# Substitutions in a minibinder against ribosome hibernation promoting factor

The target was ribosome hibernation promoting factor from Xanthomonadaceae.

Target sequence: MQIQTYGHGIEVTPALREYVENKLERLGRHVERPFEVRVQLSLDKPHHKAEATLVPAGGKAMHADATGVDMYAAIDLLVDKLDRQLLKQHKKQTDHHRGANPARDGSFG

Starting binder sequence: ESAVERAAREFRRKYPNIPESEFLILVAIRAGRLLESEREKRIMHRLMRLAQRDIEAFYRELERAAEREGEIFREFLRVARELRRELEARRRAQ

Backbone model:
Amino acid sequence: MQIQTYGHGIEVTPALREYVENKLERLGRHVERPFEVRVQLSLDKPHHKAEATLVPAGGKAMHADATGVDMYAAIDLLVDKLDRQLLKQHKKQTDHHRGANPARDGSFG
Amino acid sequence: ESAVERAAREFRRKYPNIPESEFLILVAIRAGRLLESEREKRIMHRLMRLAQRDIEAFYRELERAAEREGEIFREFLRVARELRRELEARRRAQ
């Protein structure tokens, strides 16, 4: 998973970068395919804004944004939104036919 | 030397001019990865947010956690107090 974090009108401090990366690492546990995440941190006075675009290999880009009273709050809300979107998408693809998913492909491994 | 103390020393070396609040957040992230309890993780997250907004409240809550929760909070408090002393000493020497 490749994570790029940019600031717009703010400095992306080591703590902010580490926080973004740590939170997004948890998202990677829901997705088995590599994907690229671009995060932009900015001020939306008096609030802080965090935006993200997830670009999976060969897939459709996903977008989310959030605002908060501080940047860490904004990042928390952003990641929660992304997590819910990814989980919902994953559930629709697998949970819809959970009981009908045969183990035929498992005989290969 | 505990895993929290080691992390703190490494961050101080890597980021010698880091502001106190940013340092505390970095240590909180590392210490949080060592916690298994969801309750303790929530406390650590709250501490991290206080470090940004209200450093006096941060110390009050960390002291409370150090007394009531696990060893990792005690280690964090020690590291935080050591940094504060060092920053104060640097200001006086200026």
């Amino acid at each position: 998973m490749q994570i790029q974090t940019y600031g717009h009108g703010i400095e992306v401090t080591p703590a902010l970068r580490e926080y973004v990366e740590n939170k997004l690492e948890r998202l990677g546990r829901h997705v088995e395919r590599p994907f690229e995440v671009r995060v932009q941190l900015s001020l939306d006075k008096p609030h802080h804004k965090a935006e993200a675009t997830l670009v999976p290999a060969g897939g459709k880009a996903m977008h989310a944004d959030a605002t908060g009273v501080d940047m860490y709050a904004a990042i928390d809300l952003l990641v929660d939104k992304l997590d819910r979107q990814l989980l919902k998408q994953h559930k629709k693809q697998t949970d819809h036919h959970r009981g009908a998913n045969p183990a035929r492909d498992g005989s290969f491994g | 030397e505990s895993a929290v103390e080691r992390a703190a020393r490494e961050f101080r070396r890597k980021y010698p001019n880091i502001p106190e609040s940013e340092f505390l957040i970095l240590v909180a992230i590392r210490a949080g990865r060592l916690l298994e309890s969801e309750r303790e993780k929530r406390i650590m997250h709250r501490l991290m947010r206080l470090a940004q907004r209200d450093i006096e409240a941060f110390y009050r809550e960390l002291e409370r956690a150090a007394e009531r929760e696990g060893e990792i909070f005690r280690e964090f408090l020690r590291v935080a107090r050591e940094l504060r002393r060092e920053l104060e000493a640097r200001r006086r020497a200026q």

All structures and outcomes described here were computed predictions, unverified by measurement.

## L26W/M48F

The binder carrying L26W/M48F was predicted to underperform the starting design, which served as the first template. On binder helix 2, Leu26 had rested against target Pro14, Ala15 and Glu18, whereas tryptophan missed Pro14. On helix 3, Phe48 touched target Tyr72 as well as Tyr19, but binder His45 lost its hydrogen bond to Tyr19. The larger rings may have displaced their neighbours.

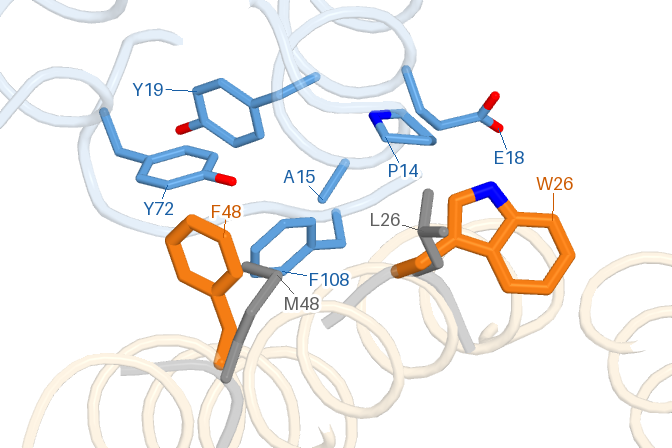
L26W/M48F, with the old binder laid onto the new pose, old side chains in gray, new ones in orange, and target residues including Pro14, Glu18, Tyr19 and Tyr72 in blue. Dashes in these pictures mark polar contacts in a single prediction; only those that persist from model to model count as bonds in the text.

## M48V

M48V made the binder more potent than the template in predicted binding. Methionine and valine both lay against target Tyr19, so the contacts alone did not explain the gain. A compact side chain may have met the ring with less flexibility to lose. This mutant became the template.

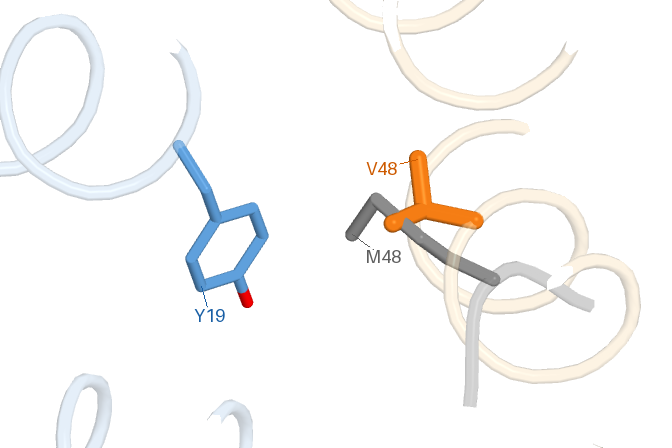
M48V beside target Tyr19.

## E22L/Q52A

E22L/Q52A gave a far worse predicted binder, which could not be placed reliably on the target. In the template, Glu22 on helix 2 had hydrogen-bonded to target Thr13 and the Ala15 backbone, while Gln52 on helix 3 had leaned on target Tyr72. Leucine lacks a polar tip and alanine has little reach, so either loss could have contributed.

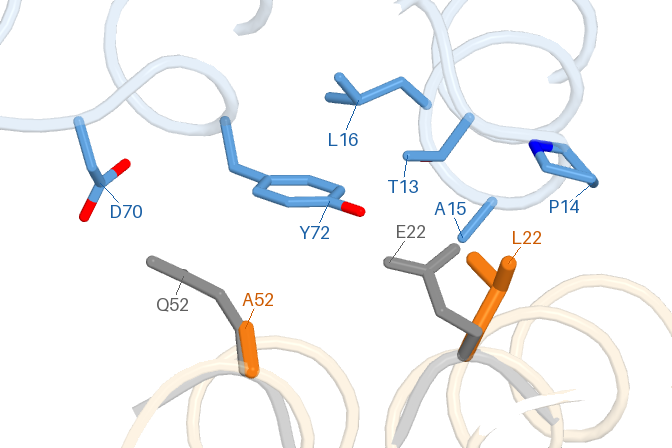
E22L/Q52A laid onto the template's pose, near target Thr13, Ala15, Asp70 and Tyr72.

## L26V/R49F

The mutant bearing L26V/R49F was expected to bind less well than the template. There, Arg49 on helix 3 had formed salt bridges with target Asp70 and Asp76 and touched Tyr72 and Ala73. Uncharged phenylalanine found no lasting partner. The shorter Val26 fell away from target Pro14, and binder Glu22 lost its hydrogen bonds, so both helices gave up interactions.

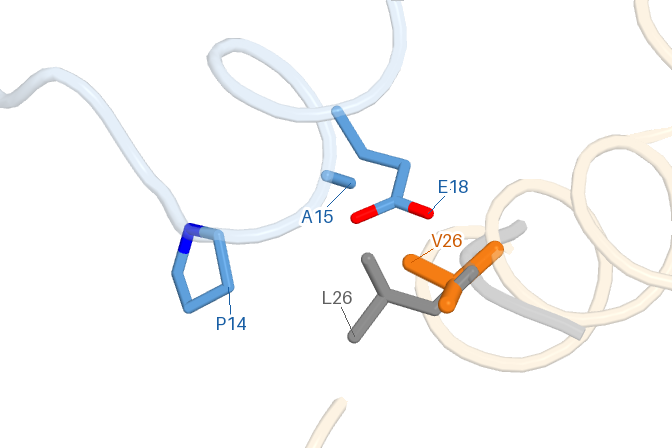
L26V beside target Pro14, Ala15 and Glu18.

## F11Y/R33K

F11Y/R33K raised predicted affinity above that of the template. Position 11, on binder helix 1, had no persistent contact with either ring in place. On helix 2, Lys33 kept arginine's salt bridge to target Glu25 but not its hydrogen bond to Asn22, and binder Arg30 lost a salt bridge to target Glu18. These changes did not account for the improvement. Both substitutions were carried forward.

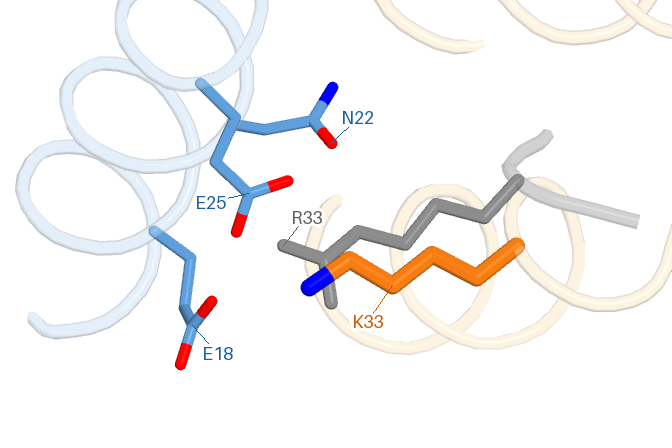
R33K beside target Glu18, Asn22 and Glu25.

## L26R/I29L

L26R/I29L yielded a much poorer binder in the model, with no dependable bound arrangement. Binder Leu26 had covered target Pro14, Ala15 and Glu18, and Ile29, a turn along helix 2, had met target Glu18, Tyr19 and Asn22. A charge at the first site or altered branching at the second may have spoiled this continuous packing.

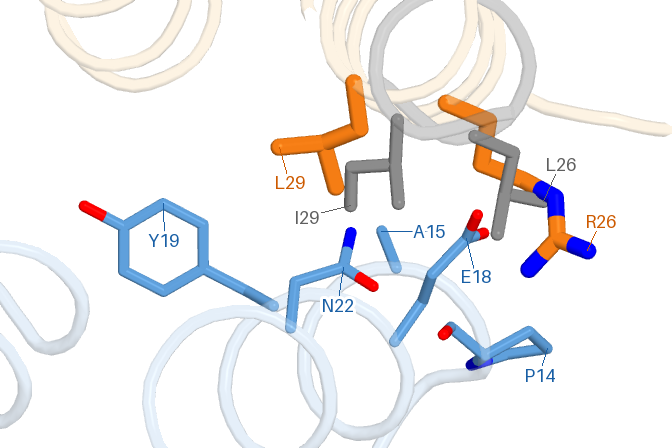
L26R/I29L with target Pro14, Ala15, Glu18, Tyr19 and Asn22.

## Y15R/Q52G

The binder carrying Y15R/Q52G was predicted to fall far short of the template, and its position on the target became uncertain. Tyr15, in a binder loop, had lain against target Pro14, while Gln52 had hydrogen-bonded to target Asp70 and touched Tyr72. Arginine replaced a ring well suited to proline, and glycine removed a side chain and may have loosened helix 3.

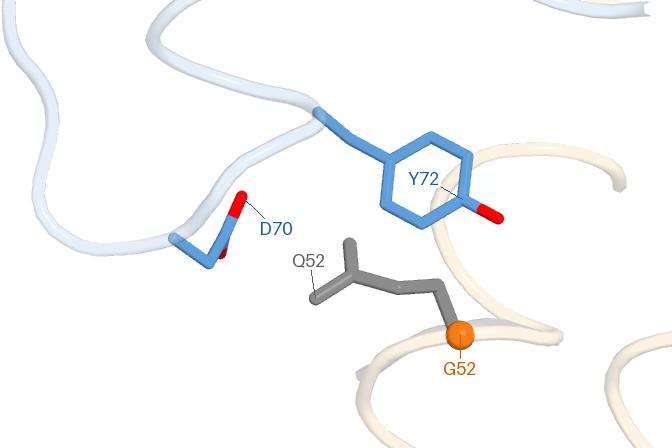
Q52G laid onto the template's pose, beside target Asp70 and Tyr72.

## R49F/Q52M

R49F/Q52M left the binder less potent than the template in computed binding. Phe49 again made no sustained contact, giving up the salt bridges to target Asp70 and Asp76. Met52 touched target Asp70 and Tyr72 but lacked glutamine's hydrogen bond. Removing a positive charge opposite the acidic residues was a plausible cause, although it was not tested alone.

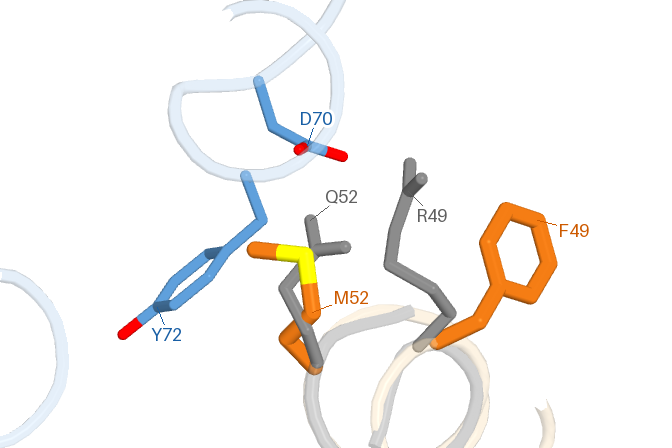
R49F/Q52M beside target Asp70 and Tyr72, with the old binder laid onto the new pose.

## E22S/L26Y

E22S/L26Y produced a far weaker predicted binder, for which no convincing complex emerged. Binder Glu22 had hydrogen-bonded to target Thr13 and, like Leu26, had contacted target Ala15. Serine may have been too short to cover this surface, or tyrosine too bulky for the space leucine had filled.

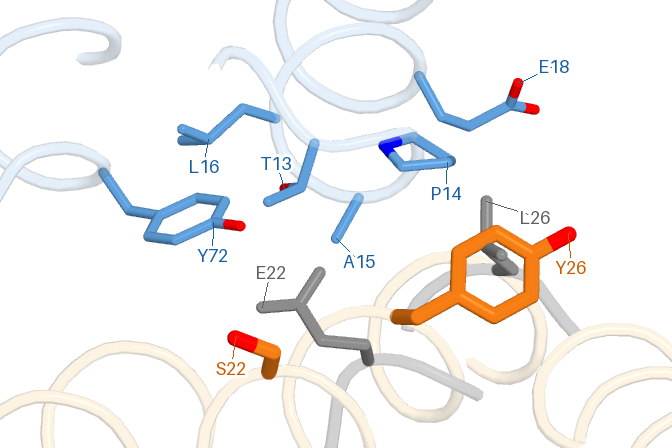
E22S/L26Y near target Thr13, Pro14, Ala15 and Glu18.

## L26I/R49K

The mutant bearing L26I/R49K was predicted to underperform the template by a wide margin. Ile26 retained target Pro14 and Ala15 but lost Glu18. Lys49 kept the salt bridge to target Asp76 but no longer reached Asp70 or Tyr72. A restored bridge from binder Arg30 to target Glu18 did not compensate. Both substitutions were conservative, suggesting that exact shape mattered at one or both sites.

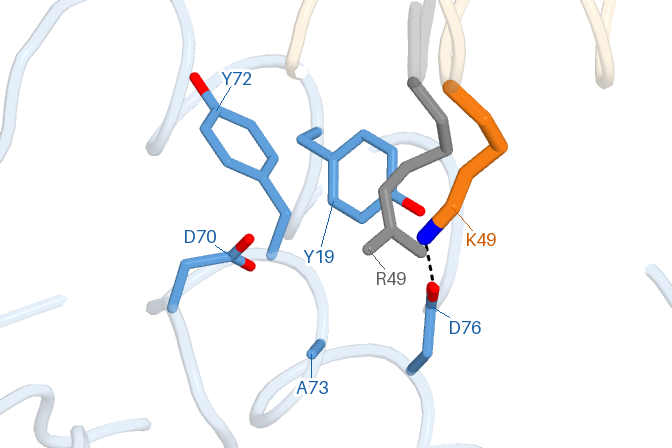
R49K with target Tyr19, Asp70, Tyr72, Ala73 and Asp76.

## L26V/Q52M

L26V/Q52M sharply lowered expected affinity relative to the template. Val26 again missed target Pro14, although binder Tyr11 now touched it. Met52 settled against target Tyr19 and Tyr72 without the hydrogen bond to Asp70. Binder Arg49, though unchanged, lost its hold on Asp70 and Tyr72, so part of the cost may have been indirect.

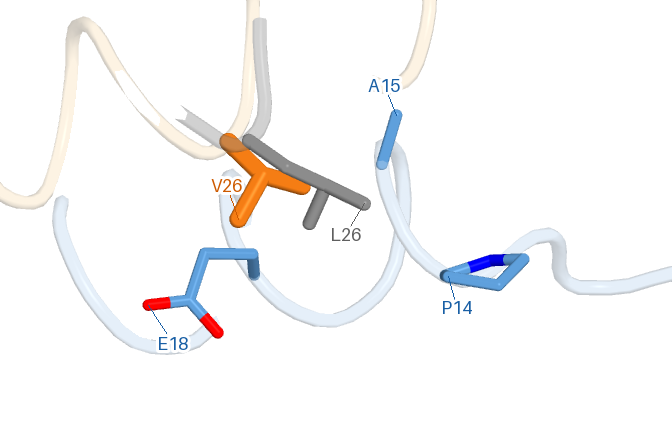
L26V near target Pro14, Ala15 and Glu18.

## E22F/I25W

E22F/I25W gave a much worse modelled binder, with no trustworthy placement. Ile25 on binder helix 2 had fitted against target Ala15 and Tyr72, close to where binder Glu22 met target Thr13. Large aromatic groups on successive turns probably crowded this face of the helix, though their separate effects were unknown.

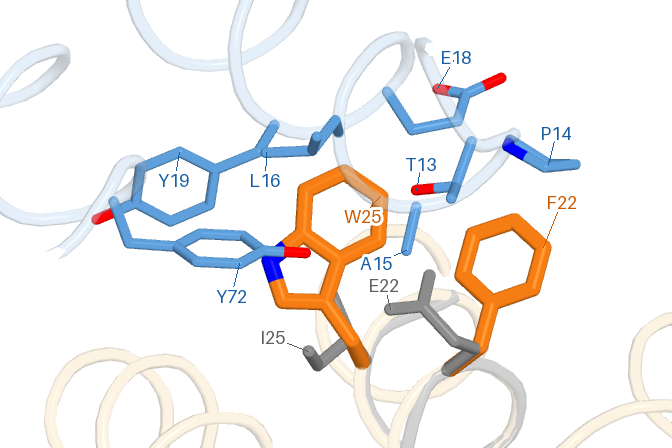
E22F/I25W laid onto the template's pose, near target Thr13, Ala15, Tyr19 and Tyr72.

## Q52V/L83F

The binder carrying Q52V/L83F was predicted to outperform the template. Val52 sat against target Asp70 and Tyr72, trading a hydrogen bond for compact packing. Position 83, on binder helix 5, had no stable target contact before or after. Elsewhere, binder His45 gained a hydrogen bond to target Asp76, while Glu22 lost its bond to target Thr13. Neither substitution could be credited alone, and both entered the template.

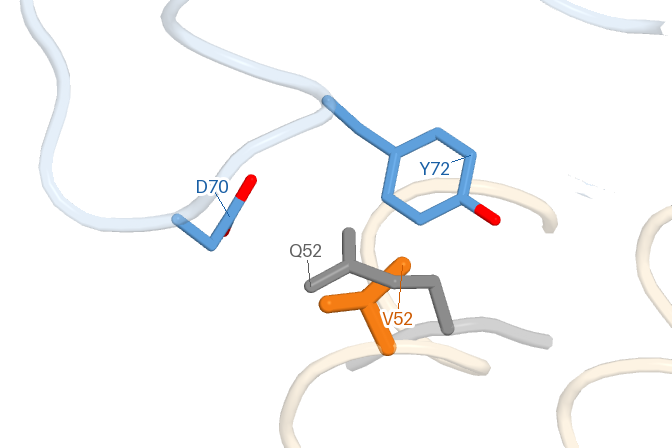
Q52V beside target Asp70 and Tyr72.

## I29E

I29E rendered the binder far less potent than the template in predicted binding. Glu29 still touched target Glu18 and Tyr19 and now hydrogen-bonded to Asn22, while binder Glu22 regained its bond to target Thr13. The cost of partly burying a carboxylate beside acidic Glu18 probably outweighed these bonds.

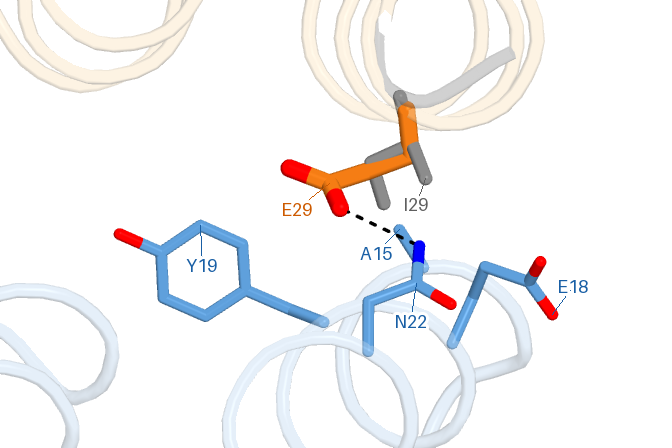
I29E with target Ala15, Glu18, Tyr19 and Asn22.

## E22S

E22S alone gave a worse predicted binder. Glutamate had lain along target Thr13 and Ala15, whereas serine only grazed Ala15. New contacts from binder Glu38, Lys41 and His45 to the target's tail, at Ser107 and Phe108, did not make up the difference. Because this template already lacked the Thr13 hydrogen bond, the result suggested that glutamate's reach was useful in itself.

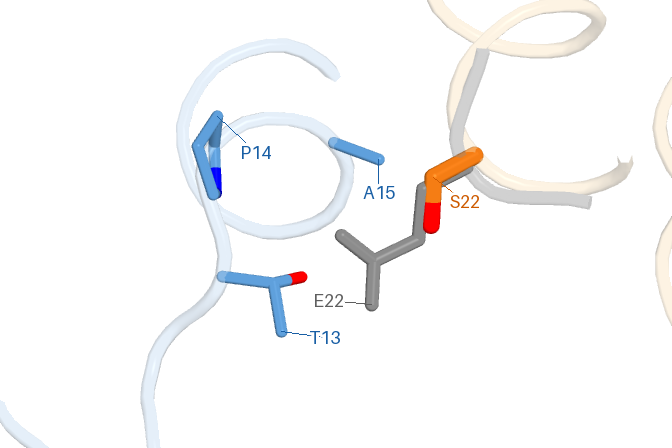
E22S beside target Thr13, Pro14 and Ala15.

## Y15I/I25V

The mutant bearing Y15I/I25V was expected to bind about as well as the template. Ile15 maintained contact with target Pro14, and Val25 with target Ala15 and Tyr72, while binder Ile29, Glu38 and Lys41 picked up contacts with the target's tail. Smaller nonpolar side chains appeared adequate in this pairing, but the template was retained.

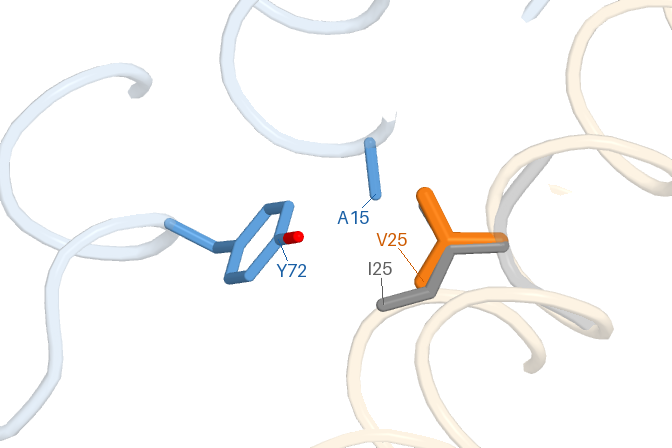
I25V beside target Ala15 and Tyr72.

## Y15A/L26K

Y15A/L26K greatly reduced predicted affinity relative to the template and left the binding mode unresolved. Binder Tyr15 and Leu26 had both pressed against target Pro14. Truncating one and placing a charge on the other probably stripped the proline of its nonpolar cover.

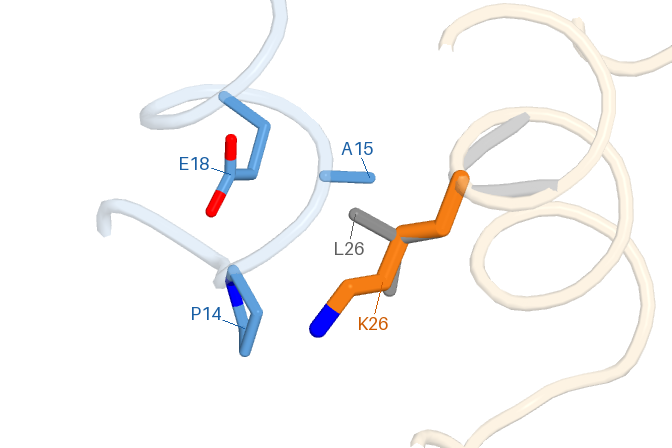
L26K laid onto the template's pose, beside target Pro14, Ala15 and Glu18.

## Y15F

Y15F brought essentially no change in predicted binding. Phenylalanine in the binder loop met target Pro14 as tyrosine had, suggesting that the hydroxyl contributed little. The substitution was not adopted.

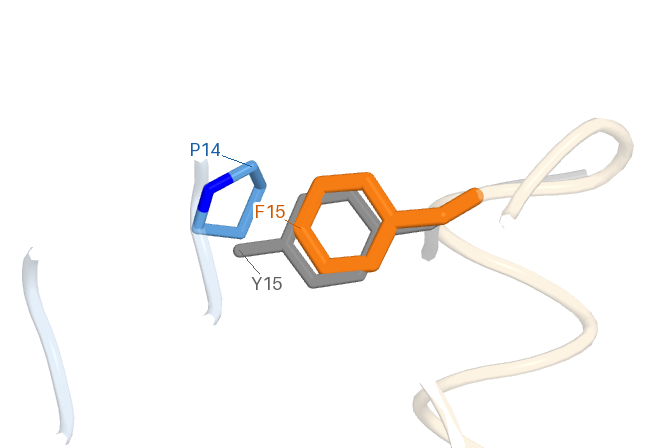
Y15F beside target Pro14.

## F11Y/R33K/M48V/Q52V/L83F

The best design combined M48V, F11Y/R33K and Q52V/L83F. It was predicted to bind far better than the starting design, and its interface was modelled with confidence.

Final binder sequence: ESAVERAAREYRRKYPNIPESEFLILVAIRAGKLLESEREKRIMHRLVRLAVRDIEAFYRELERAAEREGEIFREFLRVAREFRRELEARRRAQ

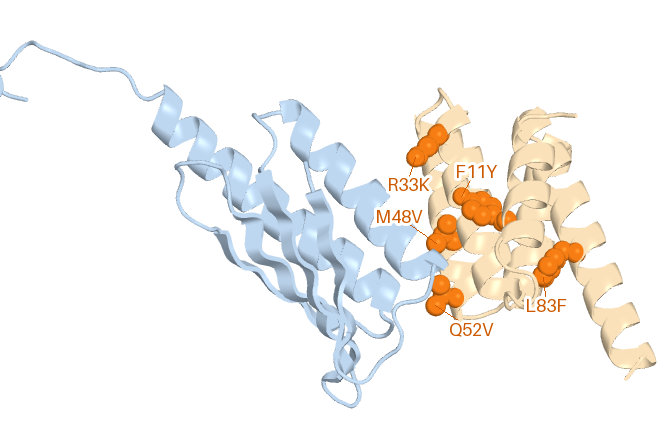
The whole final complex, with the target in pale blue, the binder in pale orange and the side chains changed by F11Y/R33K/M48V/Q52V/L83F as orange spheres.

## What the target wanted from a binder

The predictions favored closely fitted nonpolar side chains against the target helix bearing Pro14, Ala15, Glu18, Tyr19 and Asn22. Binder Ile25, Leu26 and Ile29 supplied this packing, with the long side chain of Glu22 extending it to target Thr13. Every mutant that replaced Leu26 fared worse, although each carried another substitution too. Binder position 15 accepted tyrosine or phenylalanine, and also isoleucine when paired with Val25.

On binder helix 3, the predictions favored valine at position 48 against target Tyr19 and, in company with Phe83, valine at 52 against target Asp70 and Tyr72. Polar partners for the acidic patch completed the final interface: binder Arg49 formed a salt bridge with target Asp76, binder Arg53 with target Asp70, and binder His45 hydrogen-bonded to target Tyr19 and Asp76. Binder Tyr11, Lys33 and Phe83 lay outside that interface, and their contributions remained unexplained.

The clearest things to avoid were an acidic residue at binder position 29 and a short one such as serine at 22. Paired substitutions also argued, less directly, against replacing Arg49, placing charges opposite target Pro14, crowding positions 22, 25 and 26 with aromatic rings, and putting alanine, glycine or methionine at 52.